The target is a Rap1a immunity protein domain-containing protein from an unclassified Roseobacter, possibly a single domain of it.

Target sequence: MRVFIAATICVISYWTPNLTLSDTVMNARTLLDACTRVDIDWVNFCNGFMQAAHDQAVGLGLICVPSGTTRLELVETFDVLASRLIALEPTLGEEAGMDVAIIVLSDAYPCN

Starting nanobody, numbered sequentially along the chain: EVQLVESGGGLVQAGGSLRLSCVASGITSSNNLMAWYRQPPGNERDWVATIQGFFPILADSVKGRFTVSRDNAKNTLYLQMNSLEPEDTATYYCWDLSTDIWGQGTLVTVSS

All structures and binding effects described here, however plausible, are computed rather than measured.

The first design, S30G+Q52N, alters the nanobody's Ser30 in CDR1, which hydrogen-bonds to the target's Asn112, and Gln52 in CDR2, which lies against the target's Ile103 and hydrogen-bonds to its backbone. It is predicted to bind far worse than the starting nanobody, which remains the reference. No reliable binding mode emerges. Glycine has no hydroxyl and asparagine has a shorter reach than glutamine, so either substitution could be responsible.

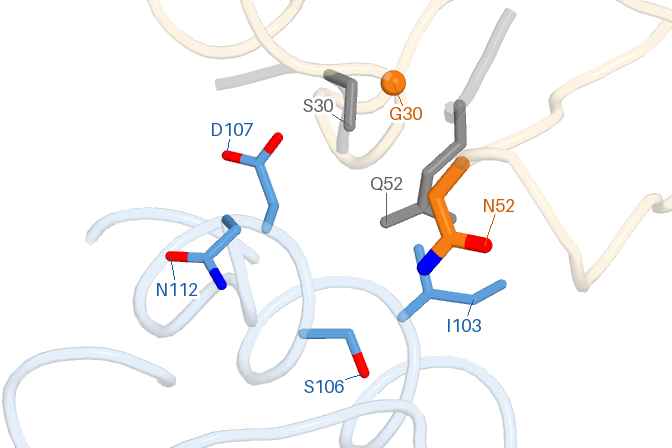
S30G+Q52N is shown near the target's Ile103 and Asn112, with old side chains in gray, new ones in orange and target residues in blue. Dashes in these pictures mark polar contacts in a single prediction; only those that persist from model to model count as bonds in the text.

S29A removes the hydroxyl from a CDR1 serine that only grazes the target's Pro110 and Asn112. The design ranks far worse and is set aside. Its position on the target becomes uncertain, an effect that such faint contacts do not explain.

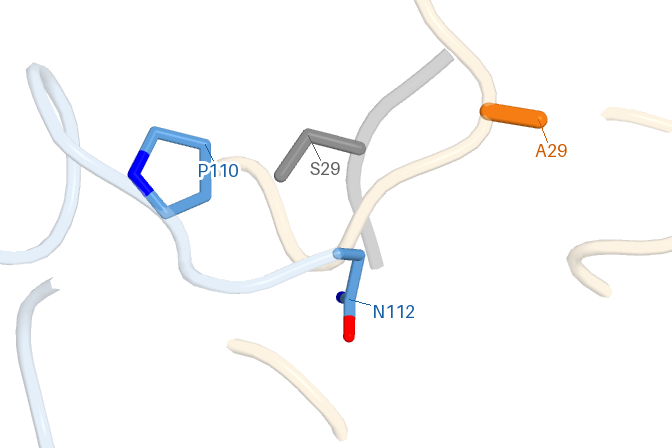
S29A is laid onto the reference pose beside the target's Pro110 and Asn112.

F55I+I57R replaces two CDR2 residues that have no consistent contact with the target. The modelled interaction gets much stronger, and this design becomes the reference. Arg57 forms a salt bridge with the target's Glu89 and rests against its Leu92, while Ile55 stays uninvolved. The nanobody's framework Trp47 also comes to lie on Glu89, although its Ser98 loses a hydrogen bond to the target's Asp107. Arginine is the likelier contributor, since its charged tip suits the carboxylate and its long stem suits the leucine, but the two substitutions are not tested separately.

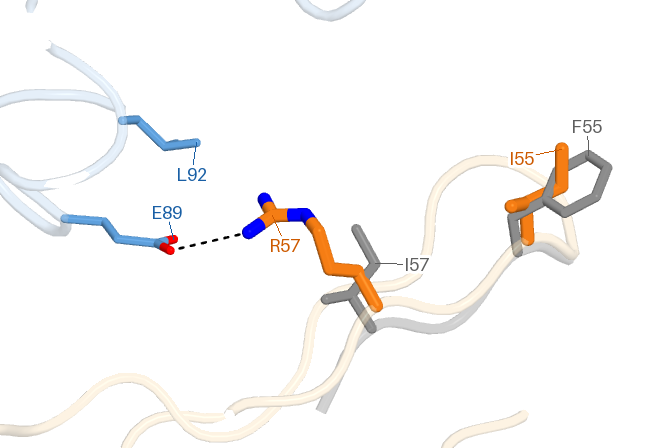
The F55I+I57R design is shown near the target's Glu89 and Leu92.

R57G+D100N removes that arginine side chain from Glu89 and Leu92 and neutralizes CDR3 Asp100, which sits against the target's Arg84. The pair is predicted to destabilize the complex greatly and is not kept. Asn100 still meets Arg84, but Gly57 makes no lasting contact. The nanobody's Tyr37 now packs against and hydrogen-bonds to Glu89, and its Asn32 bonds to the backbone of the target's Ser106. These gains apparently cannot make up for the missing salt bridge.

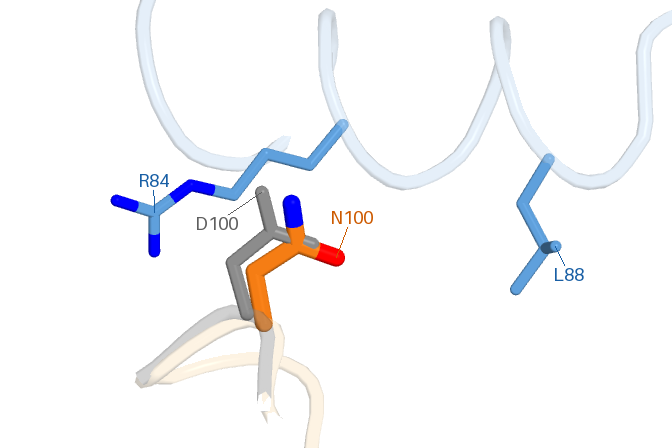
D100N is shown with the target's Arg84 and Leu88.

N32R lengthens a CDR1 residue that makes only glancing contact with the target's Asp107. This design is predicted to bind better and takes over as the reference. Arg32 itself still only brushes Asp107, but the nanobody's Ser98 regains its hydrogen bond to that residue. A positive charge near the acidic side chain may help, though no direct salt bridge appears.

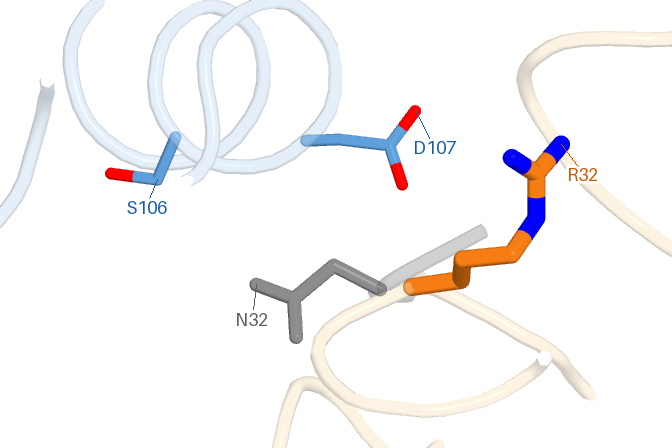
N32R is shown beside the target's Ser106 and Asp107.

In S30R+D100N, the nanobody's Ser30 by now has no stable partner, and Asp100 still lies on the target's Arg84. The modelled interaction gets weaker, so the reference stands. Arg30 just reaches the target's Asn112, and Asn100 retains the Arg84 contact. These contacts reveal no clear cause.

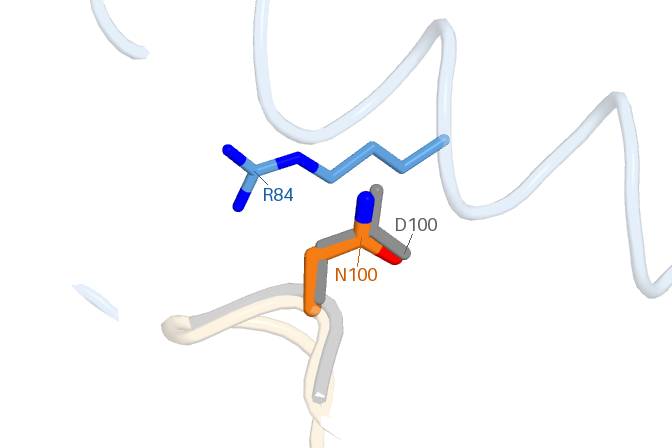
D100N, from the S30R+D100N design, is shown against the target's Arg84.

L33N changes a CDR1 leucine that packs against the target's Leu85 and Asp107 and hydrogen-bonds to Asp107 through its own backbone. Predicted binding is far worse, and the leucine is retained. The variant has no well-defined placement on the target. Asparagine could in principle make the same backbone bond, so the probable fault is a polar amide where Leu85 favors a hydrophobic neighbor.

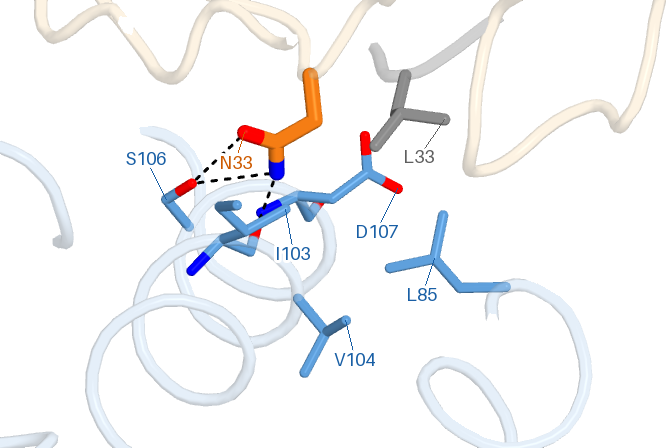
L33N is shown among the target's Leu85, Ile103, Val104 and Asp107.

N31T+D100N combines a substitution at CDR1 Asn31, which has no persistent target contact, with the same change opposite the target's Arg84. It ranks about level with the reference and does not replace it. Thr31 skims the target's Pro110, and Asn100 stays on Arg84. The charge at position 100 thus seems dispensable, which points toward R57G and S30R as the costly partners in the earlier pairs.

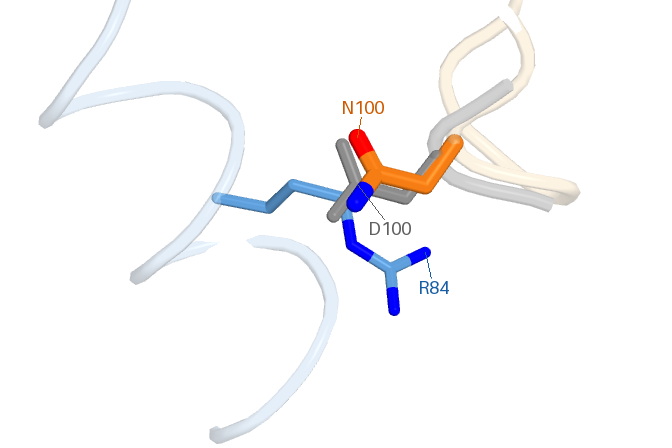
D100N, from the N31T+D100N design, is shown next to the target's Arg84.

F54L+P56L+S98K changes two CDR2 residues without regular target contacts, along with CDR3 Ser98, which hydrogen-bonds to the target's Asp107 and, through its backbone, to Arg84. The combination is predicted to stabilize the complex, and all three substitutions pass into the reference. Lys98 keeps the backbone bond to Arg84 and gives up the bond to Asp107, instead lying along the target's Ala108 and bonding to its backbone. The nanobody's Ser29 also settles onto the target's Pro110. Lysine's reach to this helical residue is a plausible source of the gain, although the two leucines, which remain out of steady contact, could help by reshaping CDR2.

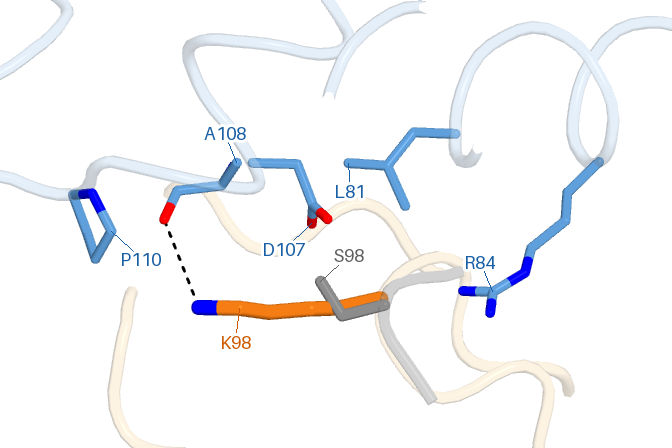
S98K is shown with the target's Arg84, Asp107, Ala108 and Pro110.

L97F+K98R alters that lysine, with its links to Arg84 and Ala108, and the adjacent Leu97, which nestles among the target's Leu81, Arg84, Leu85 and Asp107 and makes a backbone hydrogen bond to Arg84. This design ranks far below the reference and is dropped. No dependable complex is obtained. A rigid aromatic ring may not fit the space leucine fills between the helices, or arginine's broader tip may not suit Ala108.

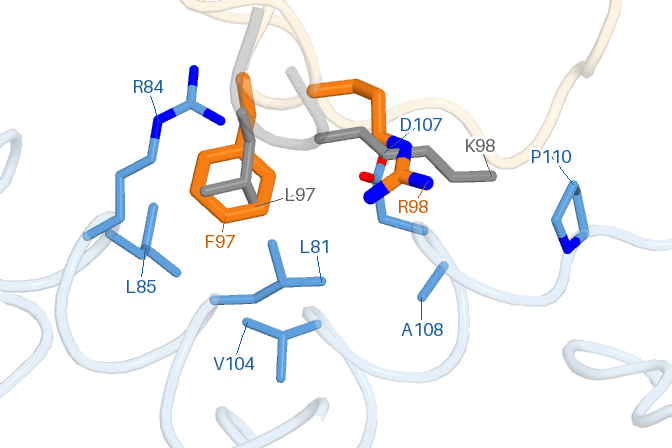
L97F+K98R is shown among the target's Leu81, Arg84, Leu85, Asp107 and Ala108.

T50Y+Q52M replaces CDR2 Thr50, which in the reference hydrogen-bonds to the target's Glu89, and Gln52, the partner of the target's Ile103. The modelled interaction gets much weaker, and neither substitution is kept. The binding orientation is left unresolved. Tyrosine may be too bulky for threonine's place, and methionine cannot donate a hydrogen bond to the Ile103 backbone, but their effects cannot be separated.

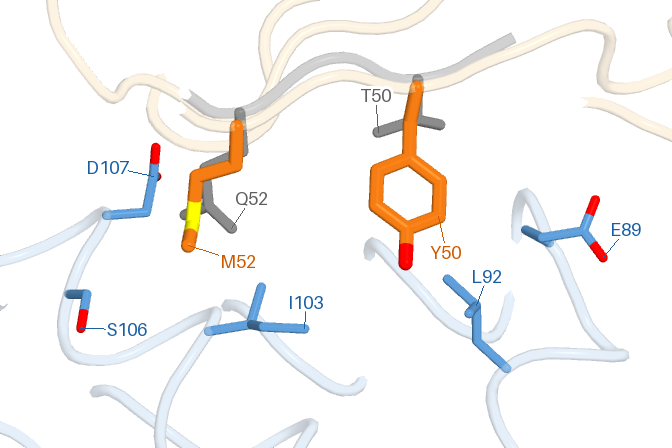
T50Y+Q52M is shown near the target's Glu89, Leu92 and Ile103.

S30R+N31T+D100N brings three earlier substitutions together. In the reference, Ser30 has no fixed partner, Asn31 lightly touches the target's Leu62, Ser106 and Asp107, and Asp100 rests on its Arg84. The design is predicted to bind worse, leaving the reference in place. Arg30 finds no steady contact, Thr31 grazes the target's Pro110, and Asn100 remains on Arg84. Because N31T+D100N was neutral earlier, S30R is again the likely liability, for reasons the contacts do not show.

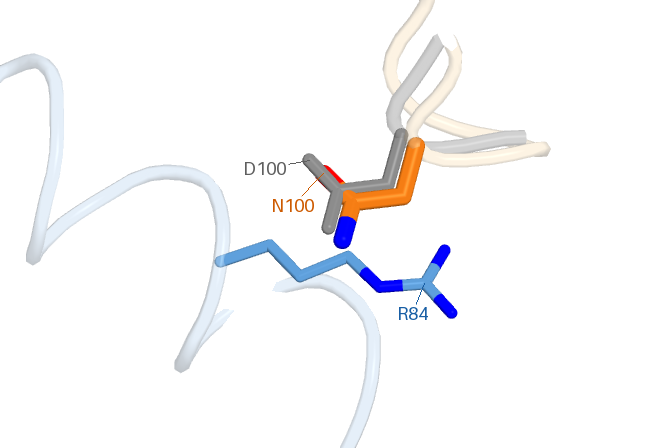
D100N, from the S30R+N31T+D100N design, is shown beside the target's Arg84.

S29T+R57T puts threonine in place of both Ser29, which lies on the target's Pro110, and Arg57, which engages its Glu89 and Leu92. It is predicted to destabilize the complex severely and is not adopted. Neither threonine holds a target contact, and the nanobody's Thr50 loses its bond to Glu89. A short, neutral residue at position 57 presumably cannot stand in for arginine, though the change at position 29 may add to the loss.

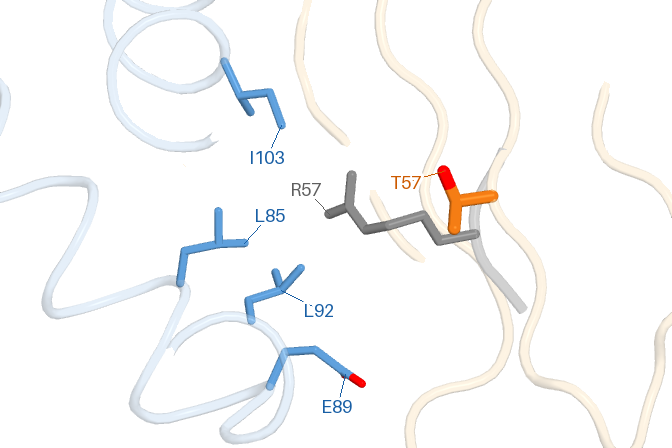
R57T is shown with the target's Leu85, Glu89 and Leu92.

N31T alone changes the asparagine that brushes the target's Leu62, Ser106 and Asp107. Predicted binding is essentially unchanged, and the reference keeps Asn31. Thr31 forms a hydrogen bond to the Ser106 backbone, but such a bond at the rim of the interface may do little more than replace one with water.

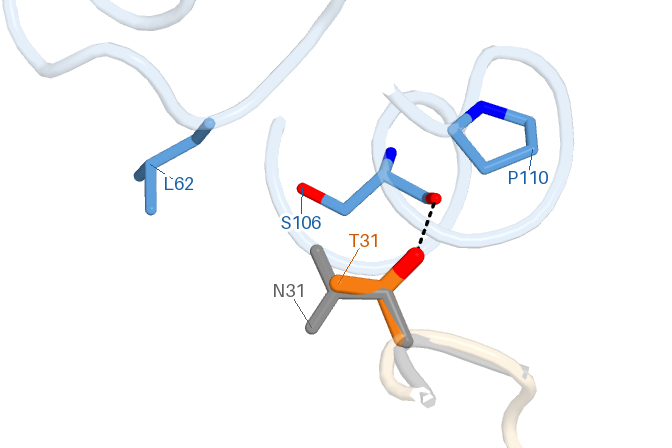
N31T is shown near the target's Leu62, Ser106 and Pro110.

S29V+R57K places valine at the serine contacting the target's Pro110 and lysine at the arginine contacting its Glu89 and Leu92. The design ranks far worse and is discarded. Val29 has no sustained contact, and Lys57 only skims the target's Leu92 and Glu95, without a salt bridge. The nanobody also loses the bond from Thr50 to Glu89 and the packing of Trp95 on the target's Arg84. Positive charge alone seems insufficient at position 57, where arginine's reach and geometry may matter, although S29V could share the blame.

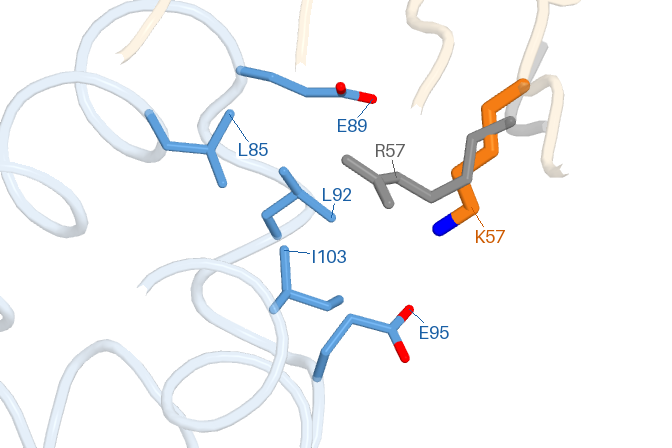
R57K is shown with the target's Glu89, Leu92 and Glu95.

L33M+Q52D+D100Y changes the nanobody's Leu33, which contacts the target's Leu85 and Asp107, its Gln52, which contacts Ile103, and its Asp100, which contacts Arg84. The modelled interaction gets far weaker, and the reference is unchanged. The variant cannot be placed on the target with confidence. Aspartate is a poor donor for a backbone carbonyl and brings negative charge near Asp107, but methionine's different shape or tyrosine's bulk could also disrupt the fit.

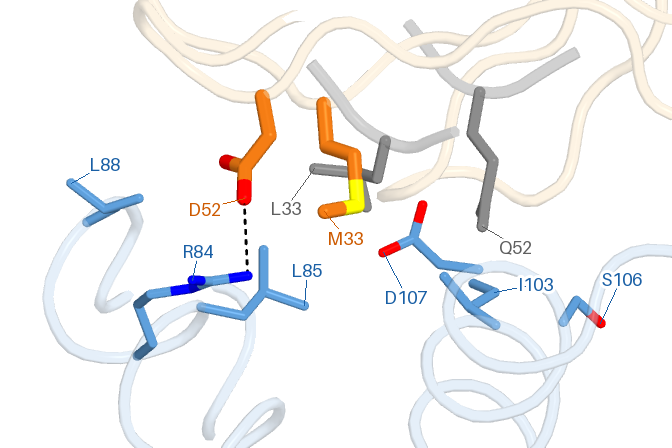
L33M+Q52D is shown among the target's Arg84, Leu85, Ile103 and Asp107.

The best design overall carries N32R+F54L+F55I+P56L+I57R+S98K. It is predicted to bind far better than the starting nanobody, with a confidently modelled interface.

Its sequence is: EVQLVESGGGLVQAGGSLRLSCVASGITSSNRLMAWYRQPPGNERDWVATIQGLILRLADSVKGRFTVSRDNAKNTLYLQMNSLEPEDTATYYCWDLKTDIWGQGTLVTVSS

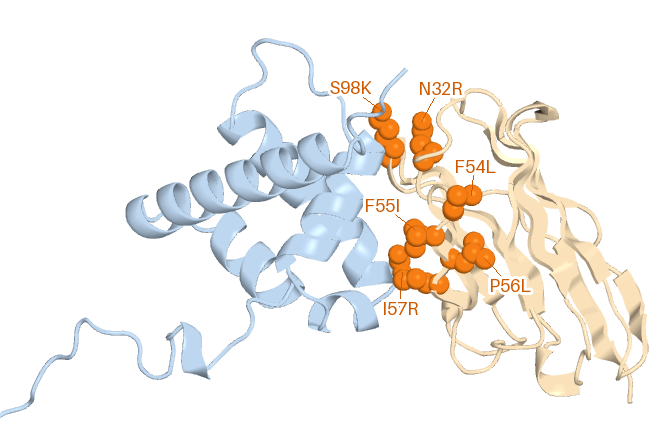
The whole complex is shown with the target in pale blue, the nanobody in pale orange and the side chains that differ from the start as orange spheres.

Against this target, the predictions favor hydrophobic side chains over the helical patch of Leu81, Leu85 and Leu88, supplied by the nanobody's Leu33, Tyr37, Trp95, Leu97 and Trp102. Around that patch they favor polar residues with the right reach: Arg57 and Thr50 for the target's Glu89, Gln52 for the backbone of its Ile103, and Lys98 for the backbone of its Ala108. Arginine is also favored at nanobody position 32, near the target's Asp107, and serine is best retained at position 29, beside its Pro110. Nanobody position 31 tolerates threonine, and position 100 appears to tolerate asparagine.

The predictions disfavor asparagine at nanobody position 33, alanine at 29 and probably arginine at 30. Every design that replaces Gln52 or Arg57 ranks far worse, as does the one enlarging Leu97 and Lys98, so these residues are best kept, although each is replaced only alongside other substitutions.